The starting design is a 91-residue minibinder that rests its third helix against the strands of its target, a nuclear transport factor 2 family protein from Nocardioides. All structures and binding effects here are predictions; none of the binders has been made or assayed.

Target: MSTTLRGTAPRRARRPLARTAAALTLSLALSWGATACSGDGDEPAGDRTAGQRHTTAAPAPEGPLPTTTTIGRVTGRLAADRRRPLKRQVARVVDGWLDAAYVGGDFPRVGGFRQAFPGFSSGAKDEARRDLRLMTNVGIAGRITGVDVRRRELRLDVLAVRGRPAGVTARVLLVFETEGDVRRRDRVAGRLYLTWRNGGWQVFGYDVSRGRAR

Starting design: MTREEREVRELVRKYLPPEVFGLIMSILRILYRKSPGERIYDIALDVIEGRILQAEIWLSQVKTPGVKRFLEEEIKRLKELREEVRKLRDG

The two are predicted to dock like this:
Amino acid sequence: MSTTLRGTAPRRARRPLARTAAALTLSLALSWGATACSGDGDEPAGDRTAGQRHTTAAPAPEGPLPTTTTIGRVTGRLAADRRRPLKRQVARVVDGWLDAAYVGGDFPRVGGFRQAFPGFSSGAKDEARRDLRLMTNVGIAGRITGVDVRRRELRLDVLAVRGRPAGVTARVLLVFETEGDVRRRDRVAGRLYLTWRNGGWQVFGYDVSRGRAR
Amino acid sequence: MTREEREVRELVRKYLPPEVFGLIMSILRILYRKSPGERIYDIALDVIEGRILQAEIWLSQVKTPGVKRFLEEEIKRLKELREEVRKLRDG
């Protein structure tokens, strides 16, 4: 039972009412934002381990451009020392998707798109896998030789409770151009809904659209 | 675990699904330990109010009908839970 809540697919046999409420474990984020940012605890196995201590000369960039992440509307009081960790944590989740789904890796590209959703809940993964042409470049990736990112932006609307982030709506904008046999400019935009679970932010739902950009 | 904690635990178990129940109780225990002098009812009410507000915000944003119905039902259960916790606190 991994259903975060899917309004598009036919409903499965009725589960206990409880299944869908897992997507609303949002209040959790309040406490974990404060205690988990040090990387000192037994974080659930989420592959986000150990603090990074890299400094000095910047390595040569070779992957997709980083996502510009800003805090937008904050409801309640979000403590100042929690803003930067929140941005980093949510951006990491969204980048996992954007890189695996659209802009990262080598082209032409044949597979791996069903695994393009690290950091999504089980229900959201199932939904995204039914939406692969929307949520990934699967439809064109074998016919392109490269992707040029024009815009890559994330704006976080945050609810804070007792000084800590309780939930996030991440407004995403990705604009990219393709090269190769398919040459076009595409725009992916919309909202991702995130809650804190098991030591990390998870996307439990999304409302994303995709189309040609000018 | 205190009697007040058990009372809140049983209400949360009654009104929320099992996956959410364990998570909520983990948060309540952490916050309670960090808030000496506060009653667990007041902490629980803050958490419940935050979840209601977040679900209401998402309800205003979400376009998918199934997600909307889910959020509406969750808000209803959270409001019922809120009233029961208020009764415990005030009784």

On helix 3, binder L53 and Q54 lie against target L159, while W58 and Q61 meet target Y193 and hydrogen-bond to target T169. Binder E38 and D46 form salt bridges with target R162, and K63 and T64, in the loop after the helix, hydrogen-bond to target D207. Each mutant is built on and compared with the template, the best design so far. Residues not labelled as the target's belong to the binder.

## Mutant 1: E38L, Q54Y, F70L

In the template, E38 pairs with target R162, Q54 lies on target L159 and G167, and F70 in helix 4 touches target L24. The mutant ranks worse and is set aside. It cannot be placed reliably on the target, so the lost charge and the bulkier tyrosine are only possible causes.

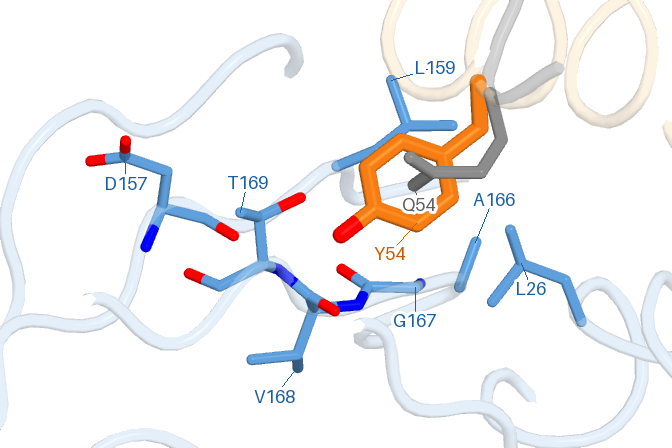
Q54Y overlaid on the template's pose near target L159 and G167, with the old side chain gray, the new one orange and target residues blue. These views use one predicted model apiece and draw its polar contacts as dashes; the text counts only contacts that most of the models share.

## Mutant 2: D46E, R51L, Q54S

All three substitutions fall in helix 3, where D46 pairs with target R162, R51 has no lasting partner and Q54 covers target L159 and G167. This mutant comes out far behind in the prediction. Its placement is uncertain; a longer acid or a shorter side chain at 54 may fit poorly, but the effects cannot be separated.

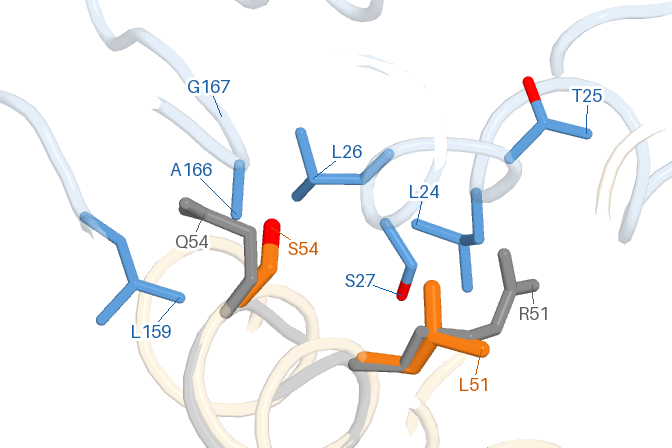
Q54S and R51L overlaid on the template's pose, with target L26, L159 and G167.

## Mutant 3: L31S, D46L, Q61I

L31 in helix 2 grazes target R164, D46 pairs with target R162, and Q61 hydrogen-bonds to target T169 beside target R191 and Y193. The mutant is expected to be a much weaker binder. No dependable pose emerges, though the inability of leucine and isoleucine to keep those polar interactions may contribute.

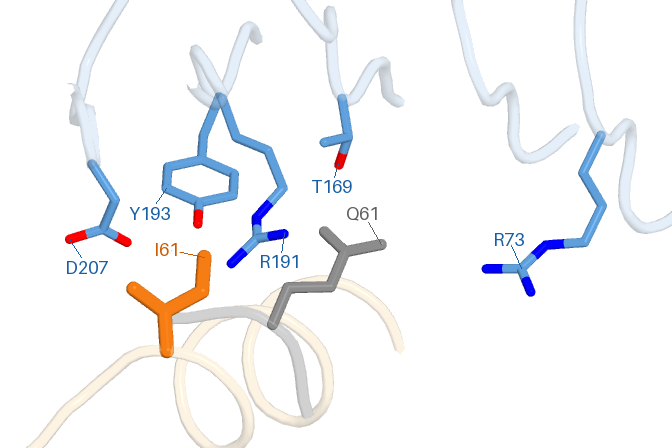
Q61I overlaid on the template's pose, with target T169, R191 and Y193.

## Mutant 4: V20I

V20 in helix 2 makes no consistent contact with the target. The ranking is essentially unchanged, and the starting design remains the template. Isoleucine reaches target A29 in a shifted pose, a contact apparently too small to matter.

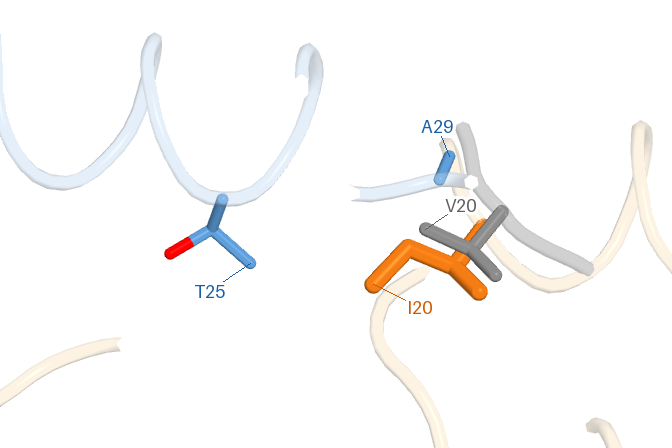
V20I near target T25 and A29, with the old binder overlaid on the new pose.

## Mutant 5: L23S

L23, also in helix 2, has no stable partner on the target. The mutant ranks far better and becomes the template. Serine hydrogen-bonds to the backbone of target W196, and the binder resettles so that I27 meets target A166 and W58 meets target T195. A small polar side chain probably lets helix 2 approach the strand while satisfying an exposed backbone group.

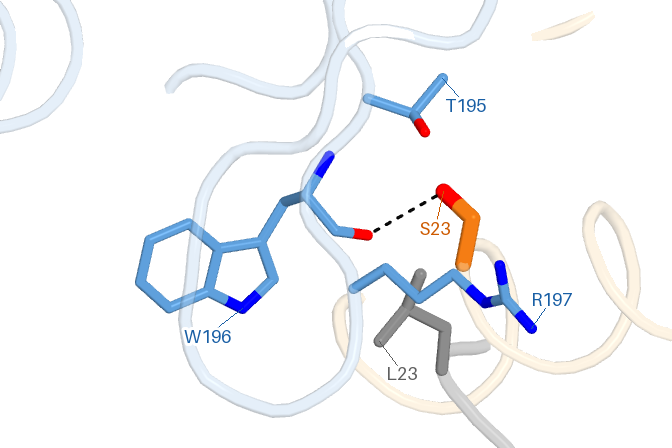
L23S near target T195, W196 and R197, with the old binder overlaid on the new pose.

## Mutant 6: V62T

V62, in the loop after helix 3, rests on target Y193. The mutant comes out level with the template and is not kept. Similar in shape to valine, threonine retains that contact and adds a hydrogen bond to target D207, which may only repay the cost of taking its hydroxyl out of water.

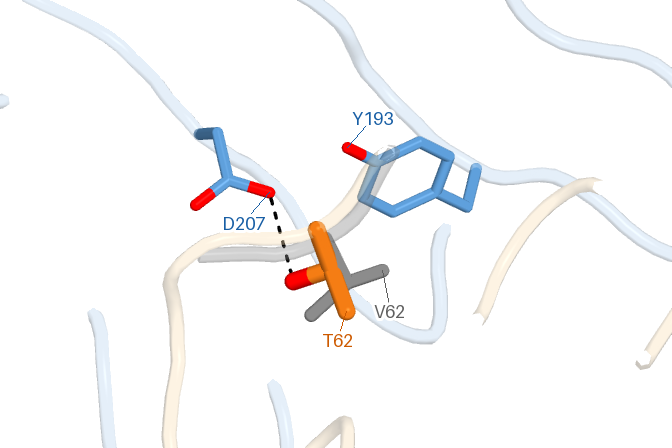
V62T near target Y193 and D207, with the old binder overlaid on the new pose.

## Mutant 7: L71K

L71 in helix 4 only brushes target F204. With lysine there, the design ranks far worse and has no reliable pose. So slight a contact does not explain the loss; the leucine may instead support the binder's own core, where a charge would be costly.

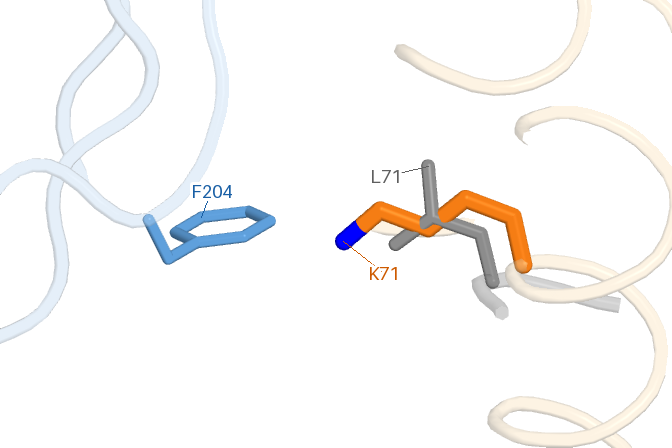
L71K overlaid on the template's pose, with target F204.

## Mutant 8: F70K

In the current template, F70 lies against target F204. Predicted binding is about the same, and phenylalanine stays. The pose shifts and lysine finds no regular partner, suggesting that this aromatic contact is dispensable.

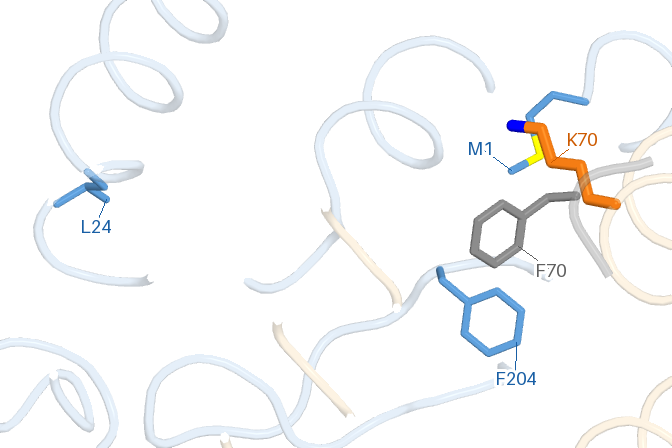
F70K with target L24 and F204.

## Mutant 9: T64N

Loop residue T64 hydrogen-bonds to target D207 through both backbone and side chain. The mutant ranks alongside the template, which is retained. Asparagine keeps the backbone bond and turns its side chain to target E127, plausibly an even exchange.

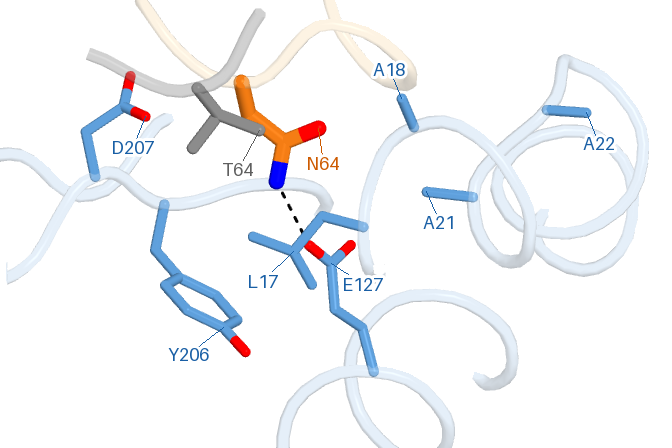
T64N with target E127, Y206 and D207.

## Mutant 10: I43V, V62T, V67F

I43 in helix 3 touches target R162, V62 rests on target Y193, and V67 in helix 4 just reaches target F204. The mutant comes out ahead in the prediction, and all three substitutions join the template.

F67 spreads over target Y193, F204 and G205, T62 hydrogen-bonds to target D207, and V43 stays on target R162. In the adjusted pose, S35 gains a hydrogen bond to target R162 while Q61 loses its bond to target T169. Since V62T alone is neutral, a ring filling the aromatic patch is a plausible cause, although V67F is not tested alone.

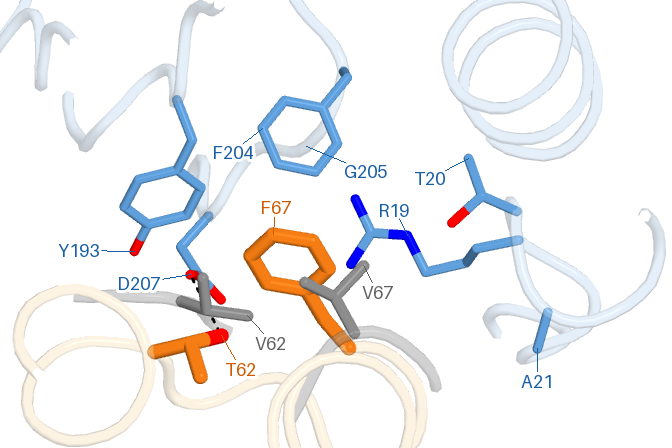
V67F and V62T with target Y193, F204, G205 and D207.

## Mutant 11: I30E, R51L, F67V

I30 in helix 2 lies on target R164 and W196, R51 skims target T195 and F204, and F67 covers the target's aromatic patch. The combination ranks far worse. E30 forms salt bridges with target R82 and R164, but V67 scarcely reaches the patch, and S23, S26 and I27 lose contacts with target W196, N198 and A166, respectively. The new charge pairs seem unable to replace the lost packing and hydrogen bonds.

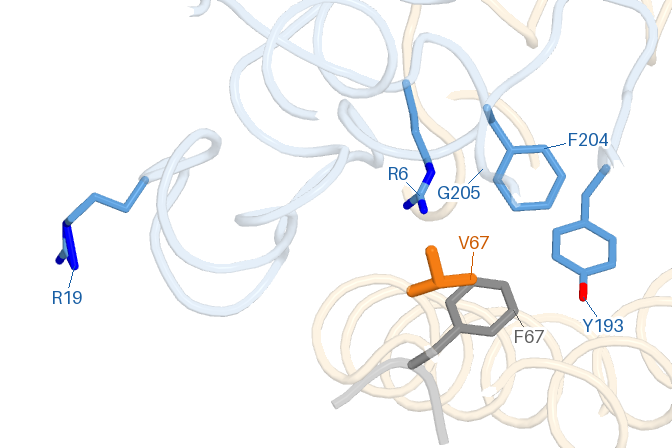
F67V with target Y193, F204 and G205.

## Mutant 12: R13G

R13 in helix 1 has no persistent target contact. The ranking hardly moves, and the template stands. Glycine makes none either, consistent with a position outside the interface.

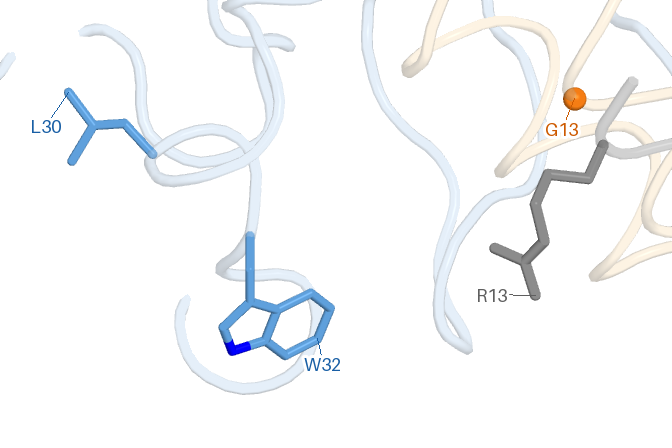
R13G with target L30 and W32.

## Mutant 13: F21K, S23F, Q54S

F21 in helix 2 lacks a regular partner, S23 bonds to the backbone of target W196, and Q54 sits on target L159 and G167. A much weaker binder is expected. K21 remains unengaged, F23 presses on target A166 and W196 without the hydrogen bond, and S54 keeps only glancing contact. S26, I27 and L31 also lose contacts, suggesting that bulk at 23 displaces helix 2, though the other substitutions may share the blame.

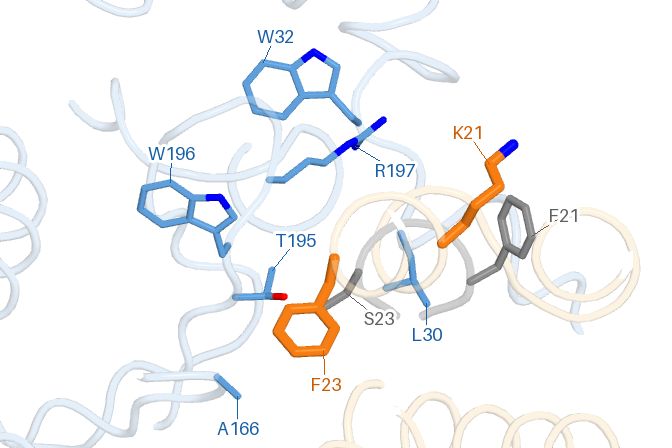
S23F and F21K with target A166, W196 and R197.

## Mutant 14: T64S

T64 holds target D207 by backbone and side-chain hydrogen bonds. The mutant is on a par with the template and is not carried forward. Serine keeps only the backbone bond, which suggests, as T64N does, that the side-chain bond adds little.

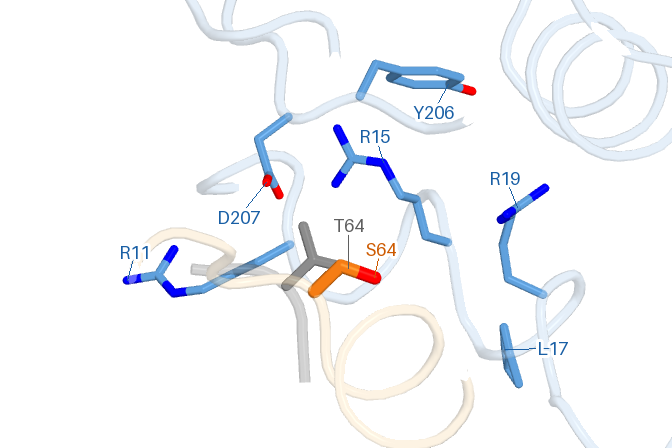
T64S with target Y206 and D207.

## Mutant 15: M1Q, Q61V, F70N

The terminal M1 has no settled contact, Q61 leans on target R191, and F70 touches target F204. The prediction shows no clear difference, so the template remains. Q1 stays free, V61 contacts target R191 and Y193, and N70 only grazes target F204. Positions 61 and 70 appear tolerant here, although a new contact between S26 and target R197 could mask a loss.

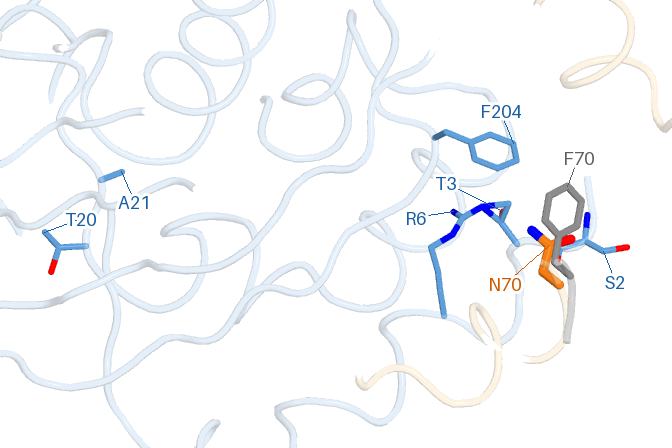
F70N with target T20, A21 and F204.

## Mutant 16: E38Q, L53G, F67Y

E38 pairs with target R162, L53 lies on target L159, and F67 spans target Y193, F204 and G205. The mutant falls far behind in the prediction. Q38 reduces the salt bridge to a hydrogen bond, G53 nearly loses target L159, and Y67 keeps only target G205. Any of these could be costly, and glycine may also loosen helix 3.

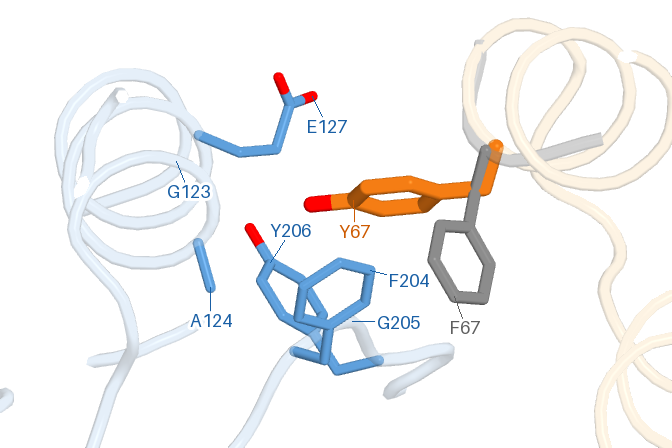
F67Y near target F204, G205 and Y206, with the old binder overlaid on the new pose.

## Mutant 17: E38Y, V47L, Q54R

E38 pairs with target R162, V47 in helix 3 brushes target V161, and Q54 covers target L159 and G167. This design ranks far worse. Y38 and L47 make only marginal contact, while R54 stays on target L159 and hydrogen-bonds to target T195 and the backbone of target A166. S23, S26 and I27 lose contacts as the pose moves, so the lost salt bridge and displaced helix 2 probably outweigh the new bonds.

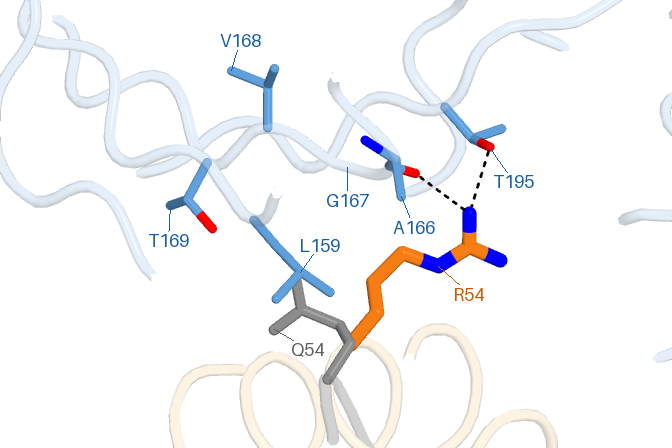
Q54R with target L159, A166 and T195.

## Mutant 18: E19S

E19 in helix 2 hydrogen-bonds to target S121 and the backbone of target G123. The mutant ranks about the same and is not adopted. Serine gives up both bonds and lightly touches target R197 and F204, implying that those bonds contribute little.

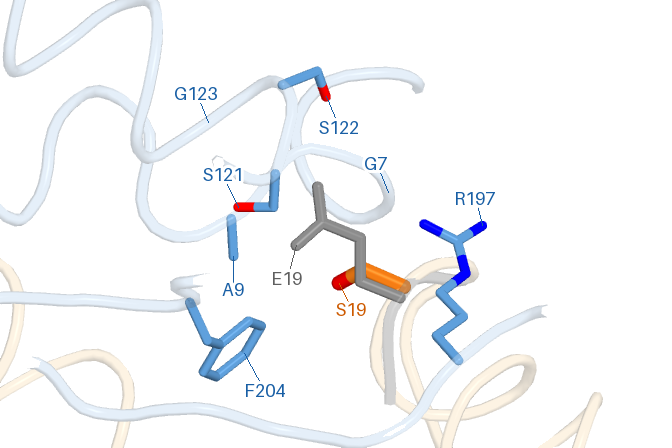
E19S with target S121, G123, R197 and F204.

## Final design and target preferences

The best design is mutant 10, carrying L23S, I43V, V62T and V67F. It ranks far better than the start, and its interface is predicted with confidence.

Final design: MTREEREVRELVRKYLPPEVFGSIMSILRILYRKSPGERIYDVALDVIEGRILQAEIWLSQTKTPGFKRFLEEEIKRLKELREEVRKLRDG

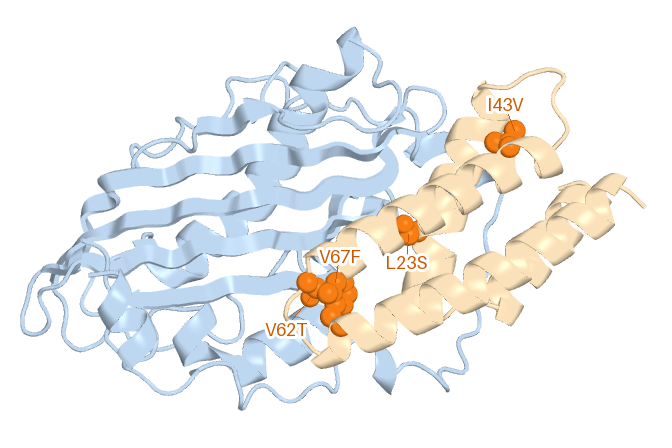
The final complex, with the target pale blue, the binder pale orange and the side chains that differ from the start as orange spheres.

The predictions favor a binder that lies closely along the target's strands. The clearest preference is a small polar residue at 23, where serine bonds to the backbone of target W196 and the hydrophobic I27 and I30 pack alongside. The target's aromatic patch at Y193 and F204 appears to suit large rings, supplied by W58 and F67. Target L159 and G167 are covered by L53 and Q54, and target R162 is met by acids at 38 and 46. Apart from position 23, these preferences rest on modelled contacts and combined substitutions.

The loop at 62 to 64 holds target D207 partly through its backbone and accepts modest side-chain changes, while 13, 19, 20 and 70 tolerate the single substitutions tried. The predictions disfavor lysine at 71, bulky hydrophobic residues at 23, and combinations that alter the acids facing target R162, resize 53 or 54, or replace F67. New polar contacts do not appear worth having when helix 2 loses its fit against the target.